Researcher: How can a nanobody grip a surface that mixes exposed hydrophobic side chains, strand backbone and charged loops? The target is protein FraH from Cyanophyceae.

Target sequence: MEMPQGLEIIHIGKPNEQIPPDLDVSGLPDADVVSRIHADIRNEAGIFYIEDVGSSNGTYINYNALSPGNRHRLRPGDRISLGKGDLVTFIFQLS

Starting nanobody: QVQLQESGGGLVQPGGSLRLSCAASGTAFFMPRMGWYRQAPGKERELVASILGGILLIYAESVEGRFTISRDNVKNTLYLQMNSLKPEDTAMYYCRDNYTDSWGQGTQVTVSS

In silico complex, binder last:
Amino acid sequence: MEMPQGLEIIHIGKPNEQIPPDLDVSGLPDADVVSRIHADIRNEAGIFYIEDVGSSNGTYINYNALSPGNRHRLRPGDRISLGKGDLVTFIFQLS
Amino acid sequence: QVQLQESGGGLVQPGGSLRLSCAASGTAFFMPRMGWYRQAPGKERELVASILGGILLIYAESVEGRFTISRDNVKNTLYLQMNSLKPEDTAMYYCRDNYTDSWGQGTQVTVSS
Repeated sequence: MEMPQGLEIIHIGKPNEQIPPDLDVSGLPDADVVSRIHADIRNEAGIFYIEDVGSSNGTYINYNALSPGNRHRLRPGDRISLGKGDLVTFIFQLS
Repeated sequence: QVQLQESGGGLVQPGGSLRLSCAASGTAFFMPRMGWYRQAPGKERELVASILGGILLIYAESVEGRFTISRDNVKNTLYLQMNSLKPEDTAMYYCRDNYTDSWGQGTQVTVSS
């Protein structure tokens, strides 16, 4: 099988009936702070953006809250936290 | 159903390196949402690294710059190259396929002087 072409939107969250997540955190003990439909990473012409799509506990980029409706242009090395605290935190990189 | 088998763990001194492998079987198709998790004694399980769609990589902050996730699509094998190992990296390491929620049995990594 060929590599998937053009993941335009990468969904972050937990399993649900509407939008299956591409980054699924349900296997983690702290997943309670993460919404089922939490955040999206969107690829627009090779530029990646992250947007909080209605999470209950917010999304934080490099320790700053990402306001609902706003997008942040991701750079390799950016720190992404889902919900408060540093319970579910990742570093964005490109292969 | 996907079966996952980890290998490559062992005992290593601080500063050393290991390469973990996760062989995937039970299907003949590409699995774009896989990752490595670990659980140390007395600690909760944590995500170490994930690969999404073959190009987007996510790392736990504690391992970024030291660990590298990669995949061989021909062999259906996920890798975790672990460099500059520290005692705090001691844990059972698990491979996970996110779509089927399948886990391997784990491979032990022990870093001690």

Modeller: All structures and outcomes here are computed, and none has been tested experimentally. Numbering runs sequentially along each chain, without an antibody scheme. Initially, the binder's CDR2 loop pairs with the target's strand, backbone to backbone: I55 with S95, L57 with Q93, and Y59 with I91. Binder L56 and I58 cover a hydrophobic patch, while R33, E61 and R96 form salt bridges to target D22, R79 and D24, respectively. Each design mutates the template, meaning the best binder so far.

Researcher: Claim: F30L+G53D+L57P+R96T and the starting template bind about equally. True or false?

Modeller: False; predicted binding is far worse, with no reliable placement. Proline lacks the backbone NH used in strand pairing, so it may disrupt binder 57's bond to target Q93. R96T also removes the charge facing target D24, so the blame cannot be assigned.

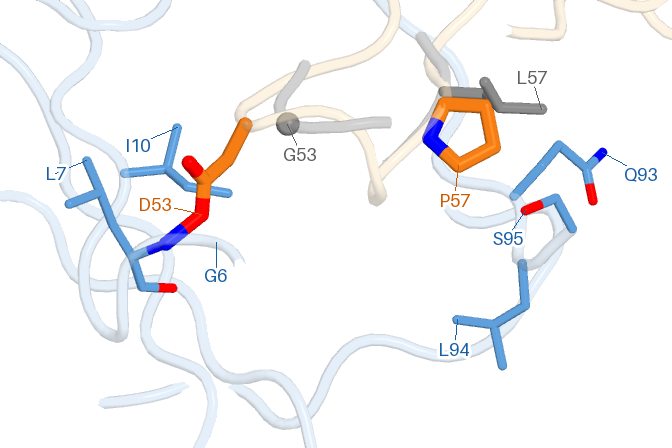
L57P and G53D near target L7, Q93 and S95, with old side chains gray, new ones orange and target residues blue. Here and below, any dashes link polar atoms that lie close in one sampled model; a bond that most other predictions lack is treated as absent in the text.

Researcher: Hypothetically, would P32I+Y59I make binding worse or better?

Modeller: Worse, in the prediction, and the pose is uncertain. Binder P32 has no steady contact, but Y59 lies against target Q93. Isoleucine may replace that flat ring poorly, or losing proline may alter CDR1.

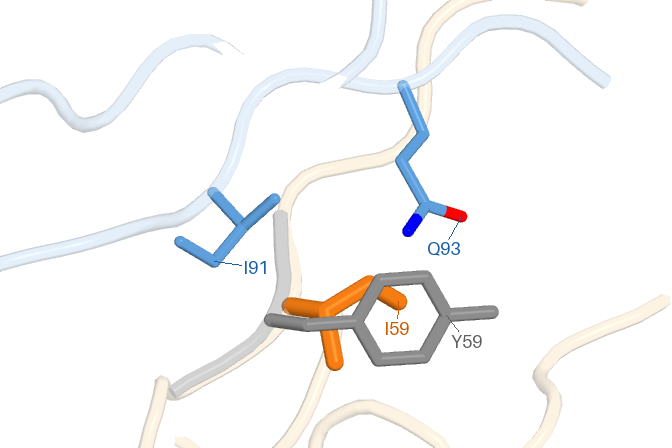
Y59I beside target I91 and Q93.

Researcher: What does A28G+N98Y do to binding?

Modeller: It greatly strengthens predicted binding, and this becomes the template. In CDR3, N98 only grazes the target's loop, whereas tyrosine rests on target L23. Binder I55 also gains target L94. Covering an exposed leucine with a ring is a plausible cause, though A28G, which makes no steady contact, could contribute.

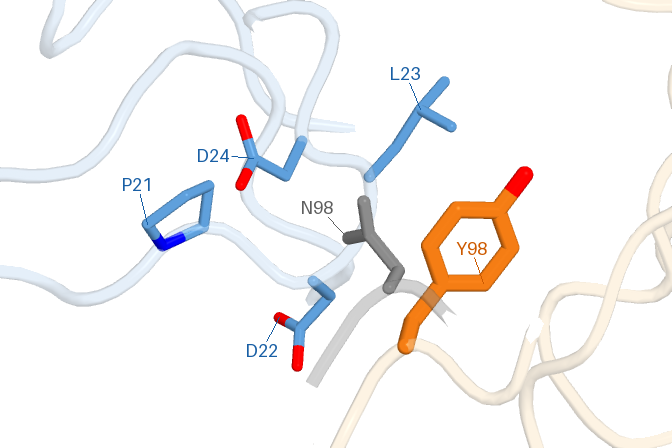
N98Y beside target P21, D22, L23 and D24.

Researcher: Suppose someone swaps in R33S+L56F+R96I+Y98E. Is that an upgrade?

Modeller: No, a large predicted downgrade, without a dependable pose. Both arginines facing the target's acidic loop disappear, and glutamate brings negative charge toward it. Phenylalanine at binder 56 may also crowd target F48 and F92.

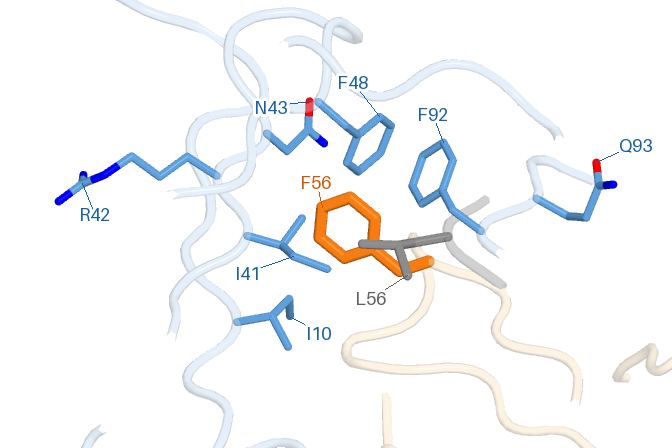
L56F, laid onto the earlier pose, near target I10, F48 and F92.

Researcher: Would L52S+L56M+I58F+Y59M bind about as well as the template?

Modeller: No, far worse by prediction, and its position is unresolved. Serine probably leaves target I10 and L23 uncovered where binder L52 sits, while a ring at 58 may fit poorly against target F90. These simultaneous CDR2 changes cannot be judged separately.

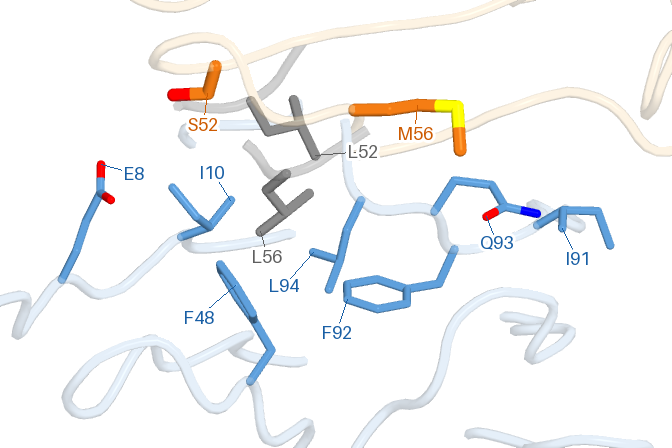
L56M and L52S, laid onto the earlier pose, near target I10, F48 and F92.

Researcher: Would L52Y+I55L+L57S+R96E help or hurt?

Modeller: It is predicted to hurt badly, leaving no clear binding mode. R96E puts like charge opposite target D24, and serine gives up most of the side chain that binder L57 lays across target Q93, L94 and S95. Either could matter.

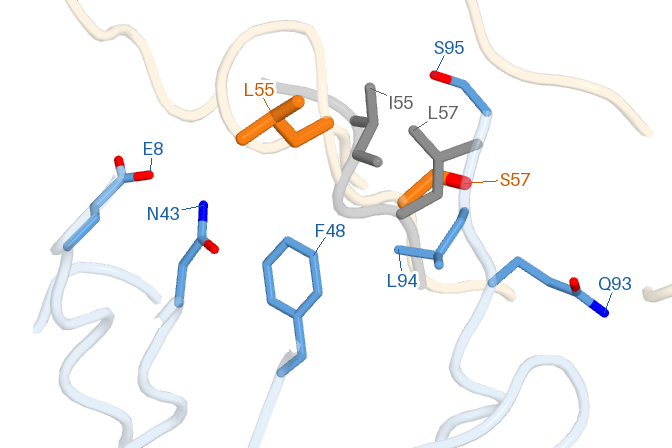
I55L and L57S, laid onto the earlier pose, near target F48, Q93 and S95.

Researcher: What happens with R33K+L56N+I58Q+Y59R?

Modeller: Predicted binding weakens sharply, and no convincing complex emerges. Binder L56 and I58 cover target F48, F92, L23 and F90. Polar amides there would probably lose water without finding good hydrogen-bond partners.

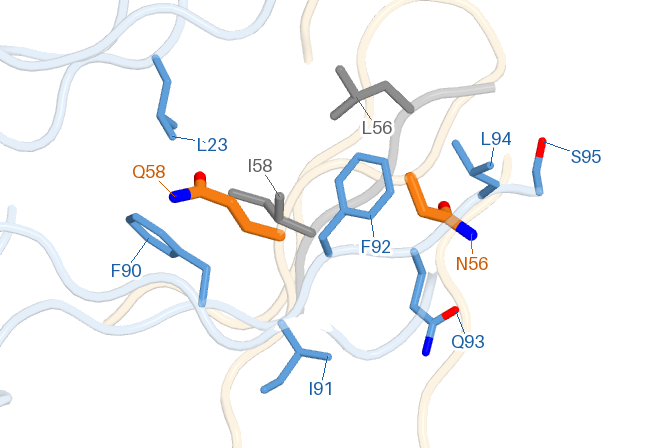
L56N and I58Q, laid onto the earlier pose, near target L23, F90 and F92.

Researcher: Is L56V+L57W+I58L+Y98K an upgrade?

Modeller: No, a large predicted downgrade, although it still docks. Binder V56 and L58 retain hydrophobic contacts, but W57 loses target L94, and K98 merely brushes the loop, leaving target L23. Losing the tyrosine's packing may be part of the cost.

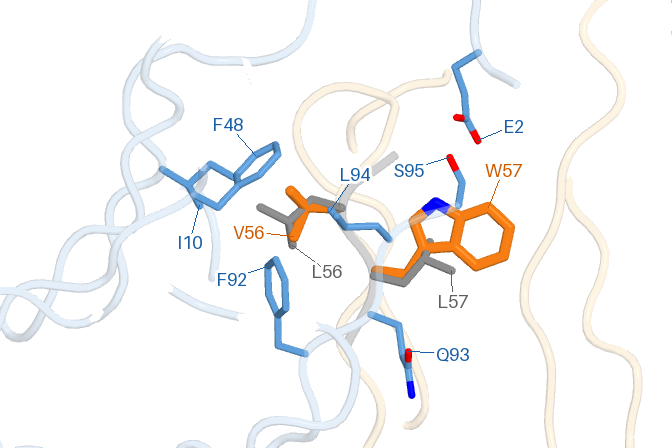
L57W and L56V near target F48, F92, Q93 and L94.

Researcher: True or false: G53D+I55Y+L57G+Y59F binds about like the template?

Modeller: False; it is modelled as far worse, with no trustworthy pose. Glycine removes binder L57's packing and may loosen the paired strand. Aspartate at 53 could also repel nearby target E8.

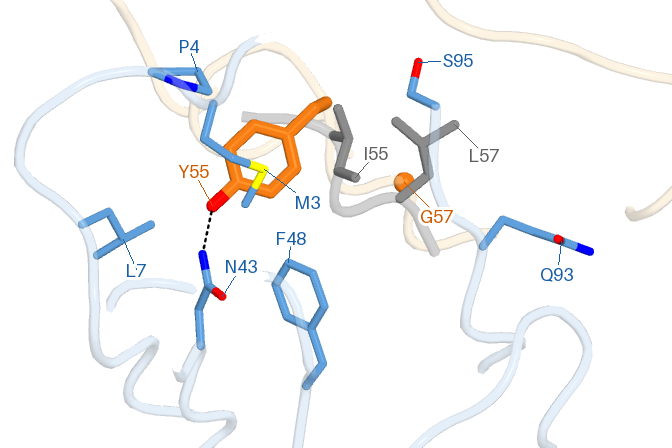
I55Y and L57G near target F48, Q93 and S95.

Researcher: Would G53N+L56Y+Y59V be better or worse?

Modeller: Far worse, as predicted, and the docking is uncertain. Tyrosine at binder 56 may be too bulky against target F48 and F92, while valine at 59 offers target Q93 less surface than the ring does.

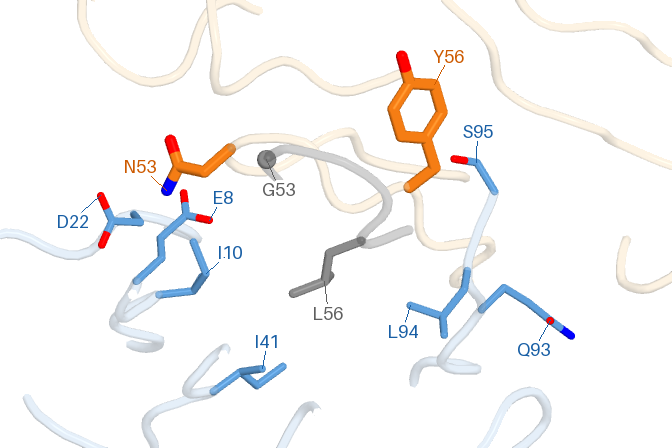
L56Y and G53N, laid onto the earlier pose, near target E8, I10 and I41.

Researcher: What does F29L+L52F+I55T do?

Modeller: Nothing notable; predicted binding holds steady, and the template stays. Binder F52 keeps target I10 and L23 and adds D22. Binder T55 loses packing on target F48 and L94 but retains the backbone bond to S95. Gains and losses may cancel, and position 29 stays off the interface.

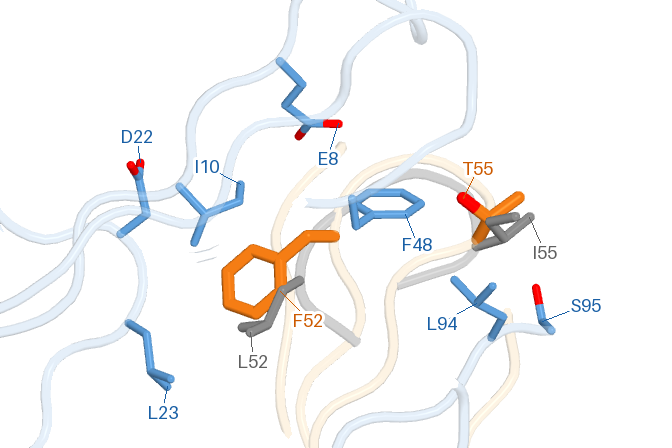
I55T and L52F near target I10, D22, F48 and S95.

Researcher: Suppose we take P32D+L52F+L56M. An upgrade?

Modeller: Yes, a predicted upgrade, and the new template. Binder F52 again adds target D22, and M56 reaches target I10 and I41 as well as F48 and F92. Flexible, unbranched methionine may fill this hollow better, although it also appears in an earlier losing combination. Binder D32 only skims target P4, and no mutation earns sole credit.

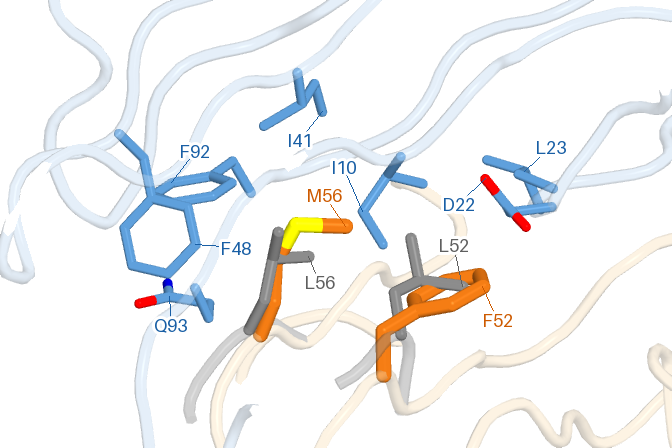
L56M and L52F among target I10, D22, I41, F48 and F92.

Researcher: Claim: L57Y+Y59F leaves binding about equal. True?

Modeller: False; predicted binding is worse. Both positions keep their backbone bonds and packing partners, while binder I58 trades target F92 for L23. The contacts do not clearly explain the decline.

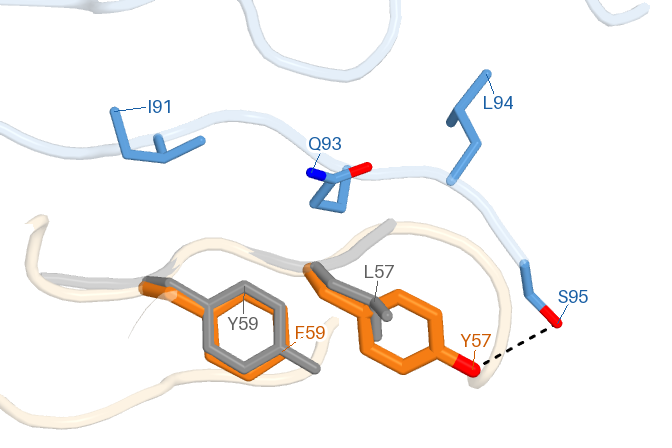
L57Y and Y59F along target I91, Q93, L94 and S95.

Researcher: Hypothetically, is I55V+L57I+Y98G worse or better?

Modeller: Worse, by prediction. Strand pairing survives, but binder I57 loses target L94, and glycine at 98 gives up the ring's packing on target L23 and D24. That fits a useful role for the tyrosine, without isolating it.

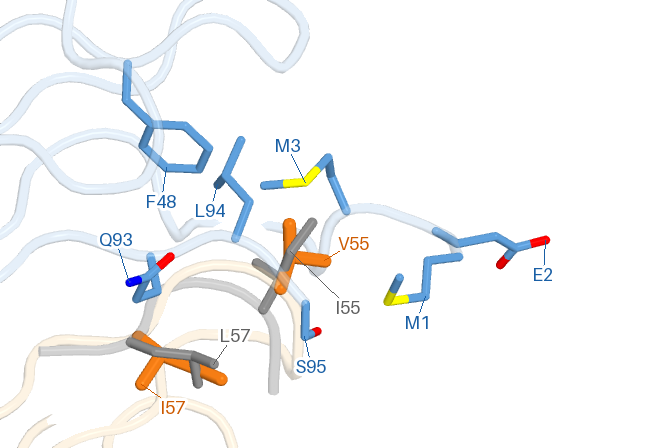
I55V and L57I near target M3, F48, Q93 and L94.

Researcher: How does F29V+F30T+I55N+I58L affect binding?

Modeller: It strengthens predicted binding and is carried forward. Binder N55 loses target F48 but keeps its backbone bond to S95, and L58 covers target F90 and F92 as isoleucine does. CDR1 positions 29 and 30 make no steady contact before or after, so the contacts leave this gain unexplained.

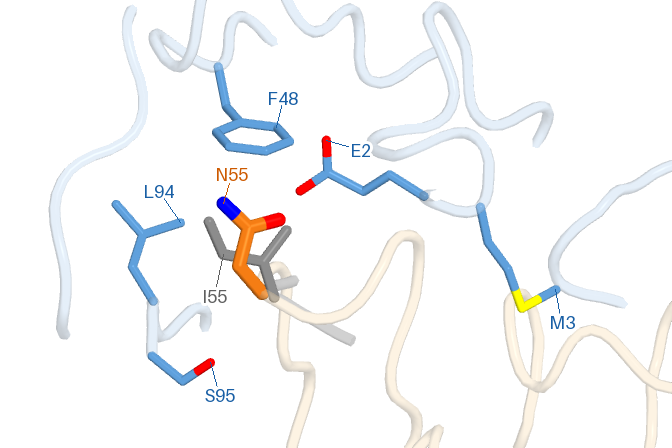
I55N near target F48, L94 and S95.

Researcher: Would swapping in R33K+G54K be an upgrade?

Modeller: No, more of a wash in the prediction, so it is not kept. Lysine preserves binder 33's salt bridge to target D22. Binder 54 loses its backbone bond to target S95, while N55 gains packing there, perhaps compensating.

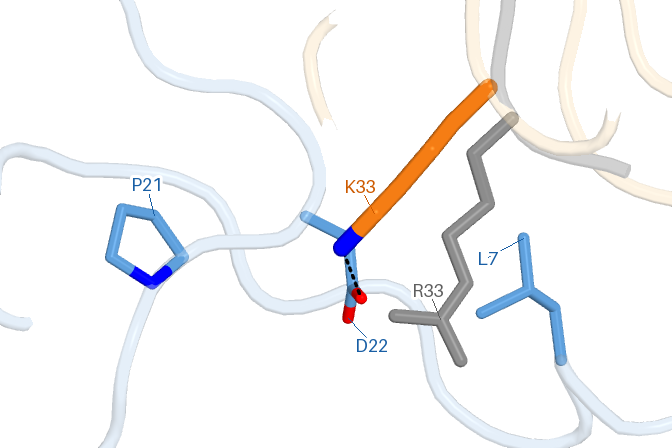
R33K near target L7, P21 and D22.

Researcher: True or false: G53S+R96N and the template bind about equally?

Modeller: True, as modelled, and the template stays. Binder S53 gains a hydrogen bond to target E8, while N96 gives up the salt bridge to target D24. Either these offset each other or neither matters much.

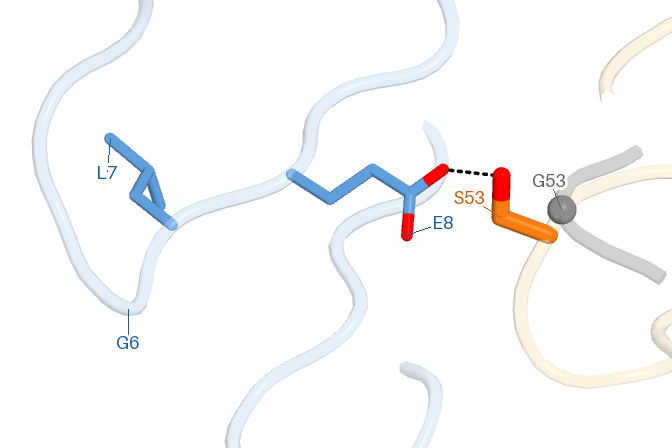
G53S near target G6, L7 and E8.

Researcher: Would M31L+R33K+G54K+D101G make it worse or better?

Modeller: Better, by prediction, making it the template. Binder K33 still pairs with target D22. Binder Y37 gains packing on target L28, and E61 on target R79, while R96 loses its salt bridge. Since R33K+G54K alone is neutral, M31L or D101G appears necessary for the gain. Neither steadily touches the target, so they may act through loop shape or overall charge.

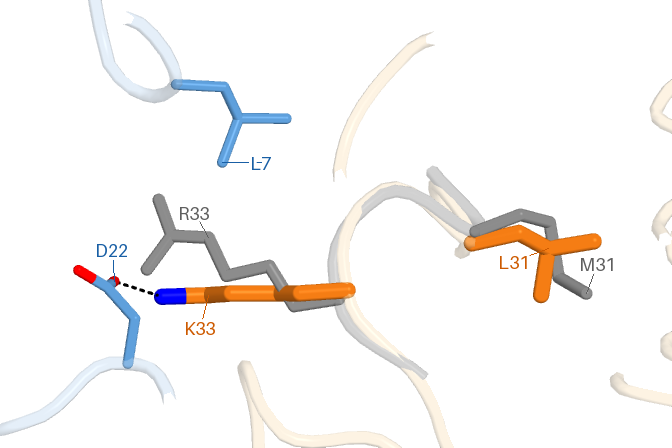
R33K and M31L near target L7 and D22.

Researcher: What does S50N+G53E+L57I+Y59F do?

Modeller: It weakens predicted binding. Binder N50 and E53 hardly engage the target, and I57 loses packing on target S95, although both backbone bonds at 57 and 59 persist. Other contacts are gained, so the cause is unclear.

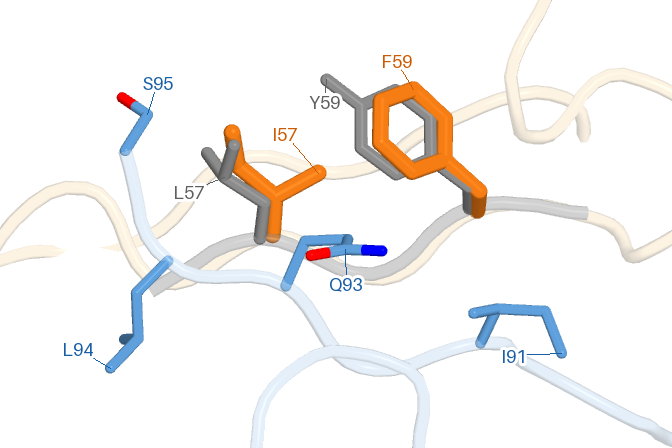
L57I and Y59F along target I91, Q93 and S95.

Researcher: Which design comes out best overall?

Modeller: The one combining A28G+N98Y, P32D+L52F+L56M, F29V+F30T+I55N+I58L and M31L+R33K+G54K+D101G. It is predicted to bind far better than the start, with a confidently modelled interface.

Final sequence: QVQLQESGGGLVQPGGSLRLSCAASGTGVTLDKMGWYRQAPGKERELVASIFGKNMLLYAESVEGRFTISRDNVKNTLYLQMNSLKPEDTAMYYCRDYYTGSWGQGTQVTVSS

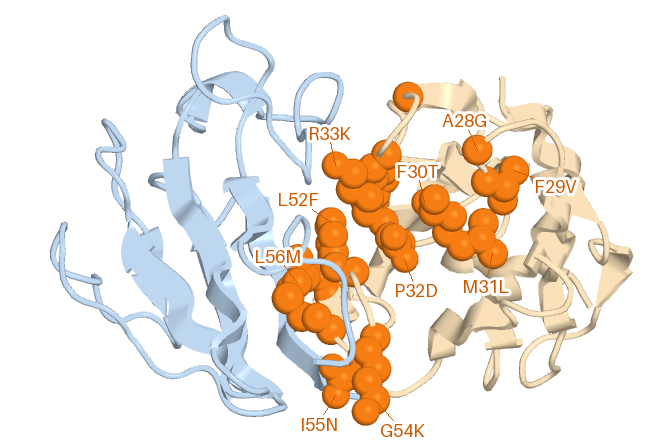
The final complex, with the target pale blue, the binder pale orange and side chains that differ from the start as orange spheres.

Researcher: What does this target want from a binder?

Modeller: The predictions favor a CDR2 strand whose positions 55, 57 and 59 pair with the backbone of target S95, Q93 and I91. Position 55 tolerates a small polar side chain. Leucine at 57 and tyrosine at 59 are the safest choices: every design replacing either fares worse, though always with accompanying mutations.

They also favor hydrophobic cover: phenylalanine or leucine at binder 52 over target I10 and L23, methionine or leucine at 56 against target F48 and F92, leucine or isoleucine at 58 on target F90, and tyrosine at 98 on target L23. Around this core, the favored designs keep a positive residue at binder 33 for target D22, and framework E61 for target R79. The salt bridge from binder 96 appears dispensable.

The combinations they disfavor put proline or glycine at binder 57, rings or amides at 56 and 58, or acids at 53, 96 and 98, near the target's own acidic residues.